A nanobody against the probable Fe(2+)-trafficking protein

The surface covered by the nanobody combined a proline-rich loop of the probable Fe(2+)-trafficking protein with neighboring helices, where hydrophobic and charged side chains lay close together. Nothing was measured at the bench: both the structures and the effect of each swap were computed.

Target sequence: MKKIYCMKLQKQLEGFDESPFPGPIGQKILKHISKKAWQMWLDRQVMLINEYQLNTFDPKAQTFLKEQMETFLFSKDQEPPPPPGYTETKKNK

Starting nanobody: QVQLVESGGGLVQAEGSLRLSCLVSGDNFFLGLLGWYRQAPGKQREFVARIDMFGSTDYADSVRGRFTISKDNSKKTLYLQMGSLQPEDTAVYYCRLNLVDAYWGQGTQVTVSS

This is the structural model for those sequences.
């Protein structure tokens, strides 16, 4: 178990021994993102899926969630718009 | 509680095929990084394959082209299709779900005879 400087929470926190996400983004997470920040992302992902009724098999939903992950973990601006083709505050039957 | 239950292991002849399954209980199946690992007698557990929450896959070099990882979110089931099996693939195969911490199944034995 190794402490790292968590970019999201801006303090030294427990990081990962093995990245929870593959590829280049996974390496960035391994280097810069704490377990605590990752849990916050997992919680936010559940909220996004439920709020927007996302189908996780849908490529559009997958792209949206991946973009939300990157923004949440690595960007200052945390208020992205809803995904294209998903709920835009319309009432549907 | 997250529980992982592997099945589909067994004895198979070299060049044969097997399909492993891992049933995951709980609602966290689609949130995590899912993978297969294996441990041969007297060796360290080693990575075999993984599939992320968005469907992207990665494989150990020793199995690339022979094994295919997949998942079915509606059945909460992770799969490993193993082809062109060799005696060196003999091991206990474990499924893993990684959220913040990792959850492991108890393993299923795969034995490849010459």
């Amino acid at each position: 178990m190794k402490k790292i400087y968590c970019m999201k929470l801006q303090k030294q926190l427990e990081g990962f021994d093995e990245s929870p996400f593959p590829g280049p983004i996974g390496q960035k997470i391994l280097k810069h993102i704490s377990k605590k920040a990752w849990q916050m992302w997992l919680d936010r992902q559940v909220m996004l899926i439920n709020e927007y009724q996302l189908n996780t098999f849908d490529p559009k939903a997958q792209t949206f969630l991946k973009e939300q992950m990157e923004t949440f973990l690595f960007s200052k601006d945390q208020e992205p718009p809803p995904p294209p083709g998903y709920t835009e505050t319309k009432k549907n039957k | 509680q997250v529980q992982l239950v592997e099945s589909g292991g067994g004895l198979v002849q070299a060049e044969g095929s097997l399909r492993l399954s891992c049933l995951v209980s709980g609602d966290n199946f689609f949130l995590g990084l899912l993978g297969w690992y294996r441990q041969a007698p007297g060796k360290q557990r080693e990575f075999v394959a993984r599939i992320d929450m968005f469907g992207s896959t990665d494989y150990a070099d020793s199995v690339r082209g022979r094994f295919t990882i997949s998942k079915d979110n509606s059945k909460k089931t992770l799969y490993l299709q193993m082809g062109s099996l060799q005696p060196e693939d003999t091991a206990v195969y474990y499924c893993r779900l990684n959220l913040v911490d990792a959850y492991w199944g108890q393993g299923t034995q795969v034995t490849v005879s010459s």

Numbering ran sequentially along each chain, without an antibody scheme. At the start, the binder's CDR1 lay against target Q45, V46 and I49. CDR2 covered target F21, P22 and the helix around L65, while CDR3 reached target E18 and the helix from K35 to L42.

The first candidate combined N28S and F30N in CDR1, D58T in CDR2 and L99S in CDR3. After these swaps, the binder was predicted to hold the target more loosely than the starting design did. Binder F30 had rested on target I49, and L99 had touched target L42 while its backbone hydrogen-bonded to W38. The other swapped positions had no stable contacts. The new complex could not be placed reliably, so the cause stayed open.

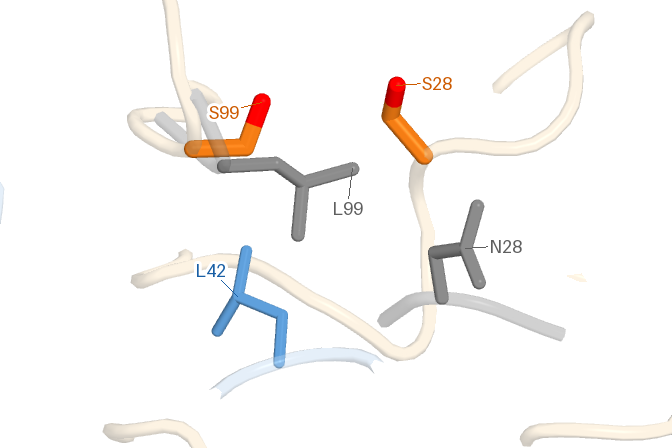
Binder swaps L99S and N28S are shown with target L42, with old side chains in gray, new ones in orange and target residues in blue. The close-ups each come from a single predicted structure, whose polar contacts are dashed; the text follows the consensus of the predictions, so the two can differ.

Predicted binding by the N98L variant, changed in CDR3, surpassed that of the starting design. Asparagine had only grazed target E18, S19 and P20, whereas leucine settled against P20. A proline ring offers a nonpolar surface, which probably suited leucine better than a polar amide. N98L was carried forward.

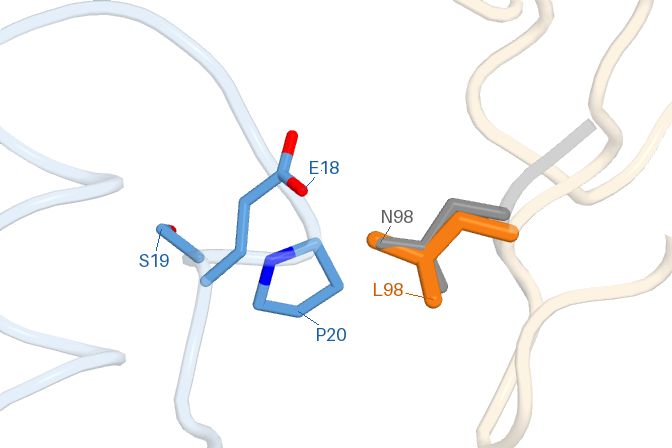
Binder swap N98L is shown with target E18, S19 and P20.

Relative to the best design so far, R96N in CDR3 was predicted to strongly disfavor complex formation. The arginine had formed a salt bridge with target E18, and asparagine found no lasting partner. Being shorter and neutral, it presumably could neither reach the carboxylate nor complement its charge.

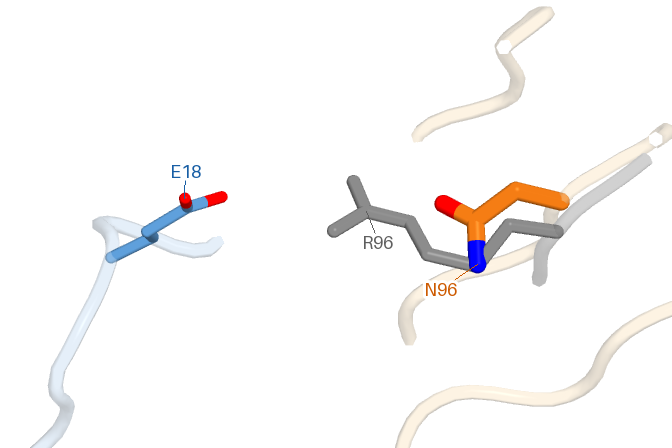
Binder swap R96N is shown with target E18.

For the binder carrying F54P in CDR2, the modelled association was heavily disfavored relative to the best design so far. Phenylalanine had nestled among target F21, Q62, L65 and K66, linking the loop to a helix. Proline kept none of these contacts. It lacks the reach of an aromatic side chain, and its restricted backbone may also have distorted CDR2.

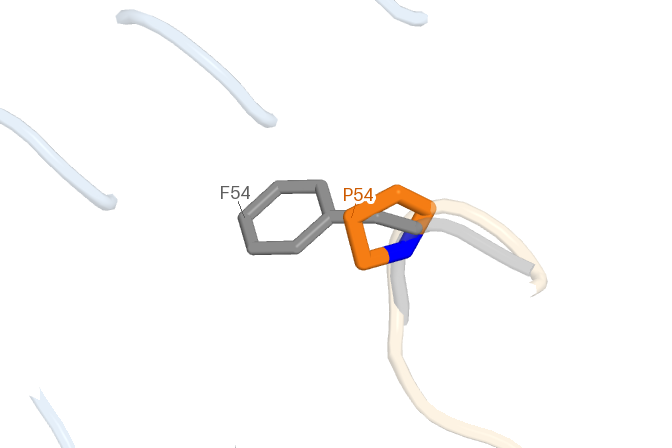
Binder swap F54P is shown with the old binder laid onto the new pose and no target residue close enough to draw.

After F54H at the same position, the binder was expected to hold the target more loosely than the best design so far. Histidine still met target Q62 and K66 but lost the hydrophobic F21 and L65, and binder L99 came away from target L42. The smaller, more polar ring appeared to replace phenylalanine only in part.

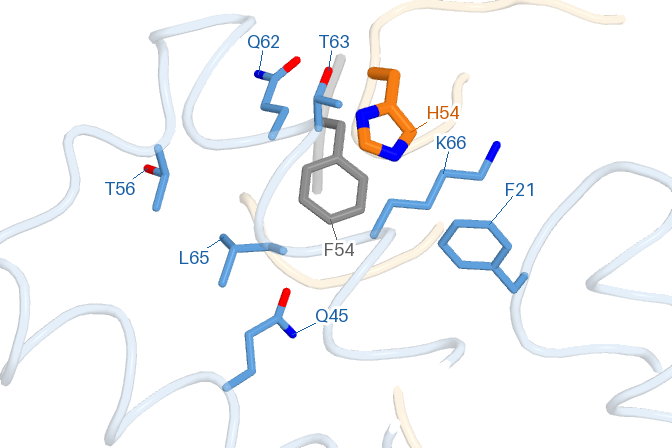
Binder swap F54H is shown with target residues including F21, Q62, L65 and K66.

Computed binding by the variant with L31T in CDR1, R50E in CDR2, and R96Q and L98F in CDR3 trailed far behind that of the best design so far. No dependable pose emerged. Previously, binder L31 and L98 had leaned on target V46 and P20, respectively, while R96 paired with target E18 and R50 brushed it. Removing both positive charges and adding a negative one near that glutamate was a plausible cause, though no swap was isolated.

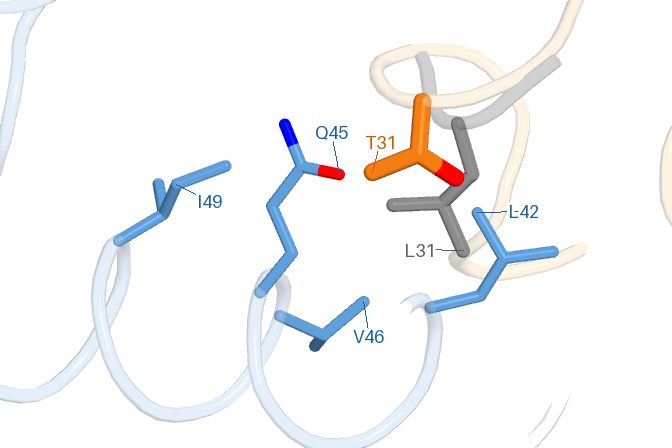
Binder swap L31T is shown with target L42, Q45, V46 and I49.

Relative to the best design so far, L31N and L33A in CDR1, S56T in CDR2 and L98I in CDR3 seemed in the prediction to greatly disfavor complex formation. Binder L31 had covered target V46, L33 and L98 had shared target P20, and binder S56 had no regular partner. Thinning this nonpolar cover may have mattered, but the new arrangement was too uncertain to read.

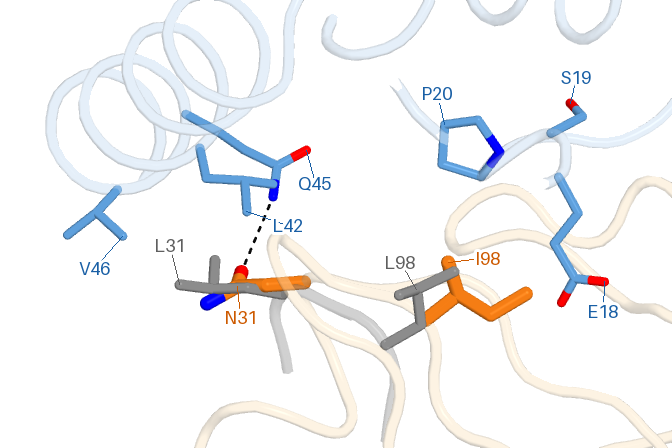
Binder swaps L98I and L31N are shown with target E18, S19, P20, L42, Q45 and V46.

For the binder carrying D52N and F54S in CDR2 with L98M and L99S in CDR3, predicted association was much less favorable than for the best design so far. All the replaced residues had touched the target: D52 at P22, F54 between F21 and the L65 helix, L98 at P20, and L99 at W38 and L42. The candidate had no trustworthy pose. Loss of the phenyl ring was a likely contributor, given the single swaps at binder position 54.

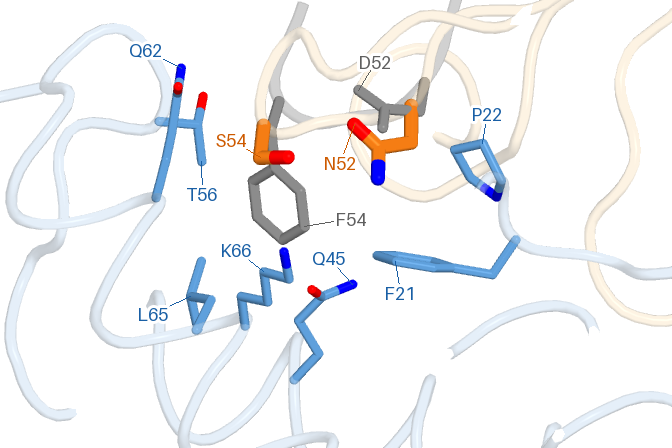
Binder swaps F54S and D52N are shown with target residues including F21, P22, Q62, L65 and K66.

After V100E in CDR3, the binder was predicted to hold on about as tightly as the best design so far. Valine had touched target K35 and Q39. Glutamate kept only Q39 and made no salt bridge with the lysine. Elsewhere, binder R50 gained a salt bridge to target E18, while binder L99 lost its backbone hydrogen bond to target W38. These changes may have offset each other, and the swap was not kept.

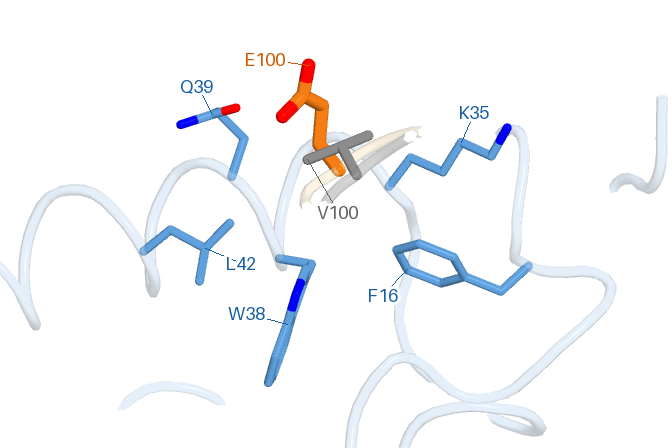
Binder swap V100E is shown with target F16, K35, W38, Q39 and L42.

Modelled binding by the variant with N28T in CDR1, S56G in CDR2, and L98N and L99S in CDR3 fell far short of that of the best design so far. Binder positions 28 and 56 stayed out of steady contact. The restored N98 traded packing against target P20 for a hydrogen bond to the backbone of S19, and binder S99 only skimmed the surface, without the bond to target W38. Binder F54 gained target M69. Undoing N98L probably explained part of the loss.

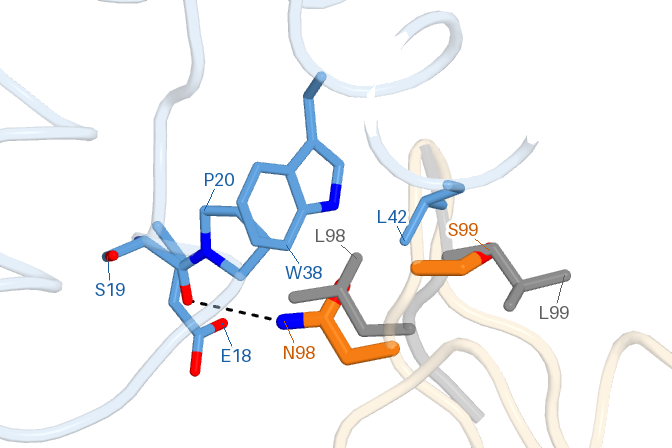
Binder swaps L99S and L98N are shown with target E18, S19, P20, W38 and L42.

Relative to the best design so far, F30G and L33I in CDR1, D52A in CDR2 and L98R in CDR3 were computed to sharply disfavor complex formation. Binder position 30 had no firm contact before or after, and position 33 shifted from target P20 to F21. Binder A52 met target F21 and P22, while R98 kept target P20 and added a salt bridge to E18. Further contacts appeared elsewhere, although binder D101 lost its salt bridge to target K35. With so much gained, the contacts did not readily explain the size of the drop.

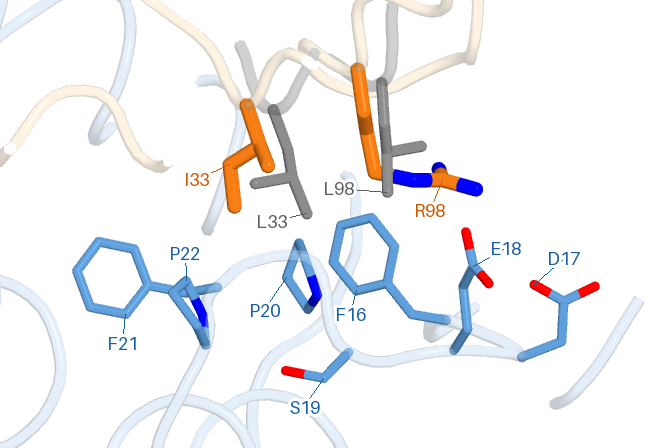
Binder swaps L98R and L33I are shown with the target stretch from F16 to P22.

For the binder carrying R96S in CDR3, the expected association was disfavored relative to the best design so far. Serine, like asparagine, gave up the salt bridge to target E18 and made nothing in its place, again suggesting a need for a long, positive side chain. The contacts did not show why serine cost less.

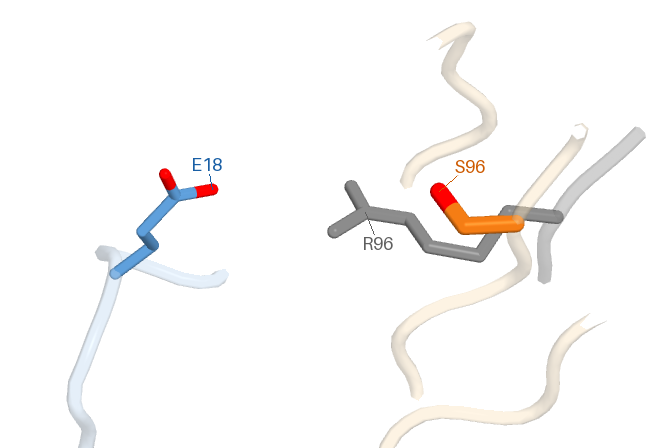
Binder swap R96S is shown with target E18.

After A102T in CDR3, the binder was predicted to grip the target more tightly than the best design so far. Neither residue touched the target consistently, and binder L99 lost its packing against target L42, so the contacts offered no explanation. The branched threonine might have influenced the shape of CDR3. A102T was carried forward alongside N98L.

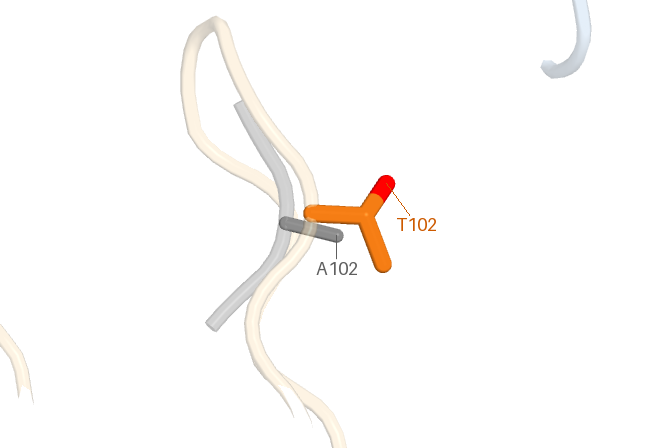
Binder swap A102T is shown with no target residue close enough to draw.

Predicted binding by the D101R variant, also changed in CDR3, lagged far behind that of the best design so far. Aspartate had formed a salt bridge with target K35, whereas arginine had no stable partner and brought a like charge toward the lysine. New contacts from binder N73 to target F57 and from binder L99 to target L42 apparently did not compensate.

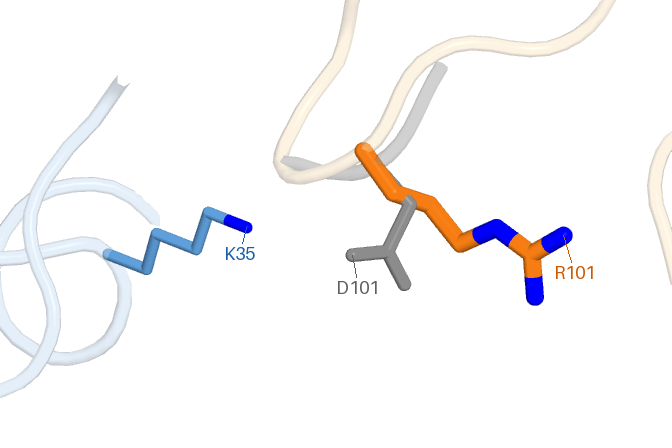
Binder swap D101R is shown with target K35.

Relative to the best design so far, F30Y and L33Q in CDR1 with L98V and D101H in CDR3 were predicted to disfavor complex formation. Binder position 30 remained marginal, Q33 only brushed the target loop where leucine had pressed on P20, and V98 kept target P20 but lost E18. Binder H101 did not replace the salt bridge to target K35. Among other shifts, binder F54 exchanged target Q62 for M69. Looser loop packing and the missing charge pair could both have contributed.

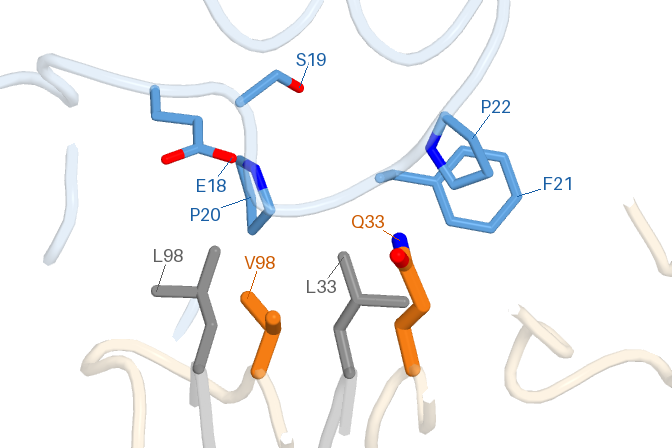
Binder swaps L33Q and L98V are shown with target E18 through P22.

For the binder carrying L31V in CDR1, F54Y in CDR2, and L98F and V100W in CDR3, computed association was strongly disfavored relative to the best design so far. Binder position 31 moved from target V46 to Q45, F98 spread further along the target loop, and W100 exchanged target K35 for L42. Binder Y54 still touched target F21 and Q62, but lost T56, L65, K66 and its backbone hydrogen bond to Q62. The added hydroxyl may have fitted poorly, although the accompanying swaps prevented a firm assignment.

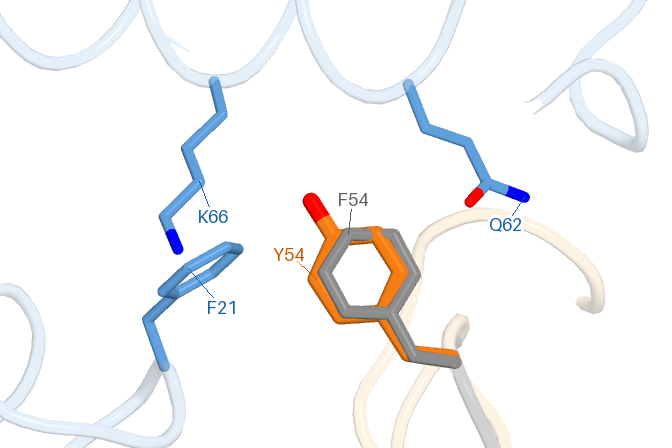
Binder swap F54Y is shown with target F21, Q62 and K66, with the old binder laid onto the new pose.

After F30R and G32A in CDR1, S56T in CDR2 and L99D in CDR3, the binder was expected to hold the target more tightly than the best design so far. Binder R30 only grazed target I49 and T56, much as phenylalanine had grazed I49, and binder positions 32 and 56 stayed without regular partners. Binder D99 preserved the backbone hydrogen bond to target W38, while L31 slid from target V46 to I49. These modest changes did not explain the gain or single out a swap. All four were carried forward.

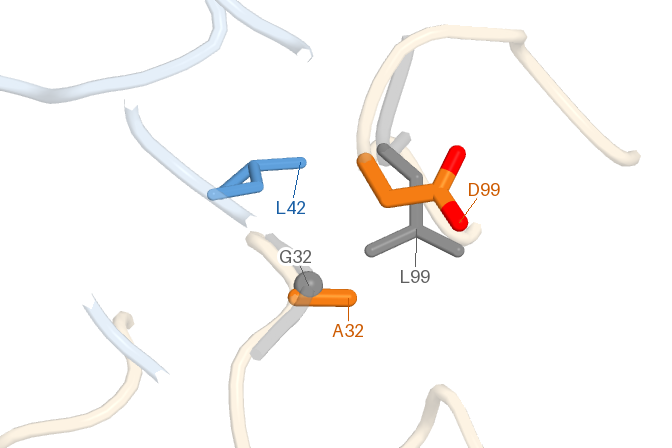
Binder swaps L99D and G32A are shown with target L42.

Modelled binding by the variant with R30T in CDR1, F54Y in CDR2, and R96N and D99I in CDR3 trailed that of the best design so far by a wide margin. Its placement was too uncertain to assign contacts. Binder R30 had been peripheral, but F54 had filled the site beside target F21, R96 had paired with target E18, and D99 had bonded to target W38. R96N had been very costly alone and probably contributed again.

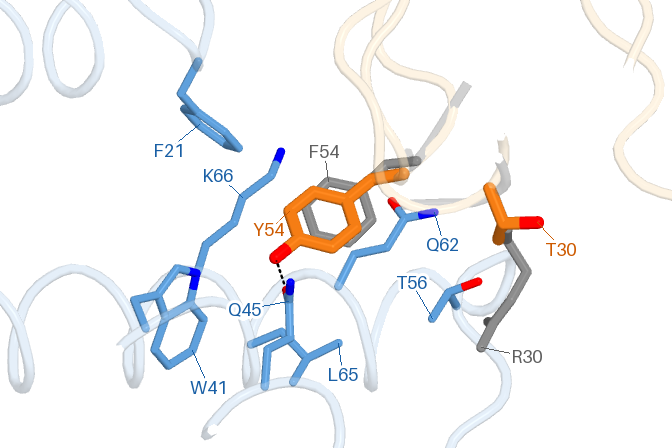
Binder swaps F54Y and R30T are shown with target residues including F21, T56, Q62, L65 and K66.

The best design overall carried F30R, G32A, S56T, N98L, L99D and A102T. It was predicted to bind far better than the start, with a confidently modelled interface.

Final nanobody: QVQLVESGGGLVQAEGSLRLSCLVSGDNFRLALLGWYRQAPGKQREFVARIDMFGTTDYADSVRGRFTISKDNSKKTLYLQMGSLQPEDTAVYYCRLLDVDTYWGQGTQVTVSS

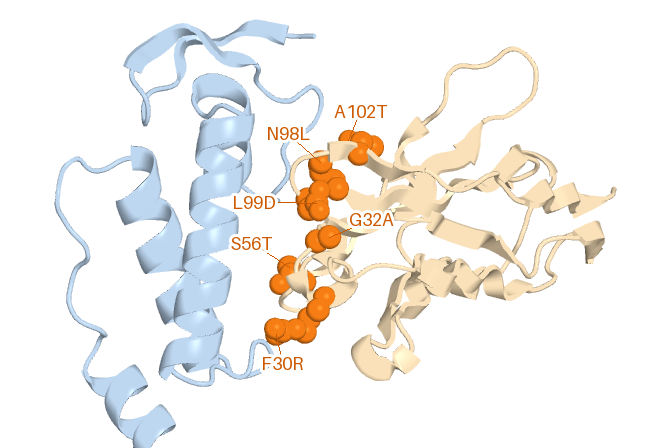
The whole final complex is shown with the target in pale blue, the binder in pale orange and the side chains that differ from the start as orange spheres.

The predictions favored a binder with phenylalanine at position 54, seated among target F21, T56, Q62, L65 and K66, and arginine at 96, paired with target E18. In the final design, that glutamate also received a salt bridge from binder R50 and a hydrogen bond from framework Y37. Leucine was preferred over asparagine at binder position 98, where it joined L33 on target P20. Binder L31, M53 and V100 supplied further nonpolar packing, and D52 rested on target P22.

At binder position 99, the backbone bond to target W38 persisted with either leucine or aspartate, so a hydrophobic side chain did not appear essential. Position 30 did not need an aromatic ring, and threonine was favored at 102 without direct contact. The predictions argued against replacing binder F54 with proline or a more polar ring, putting a short neutral residue at 96, or reversing the charge at 101, even though its salt bridge to target K35 was not among the final contacts. Above all, they favored keeping the phenyl ring in its site, positive charge beside target E18 and nonpolar cover over P20.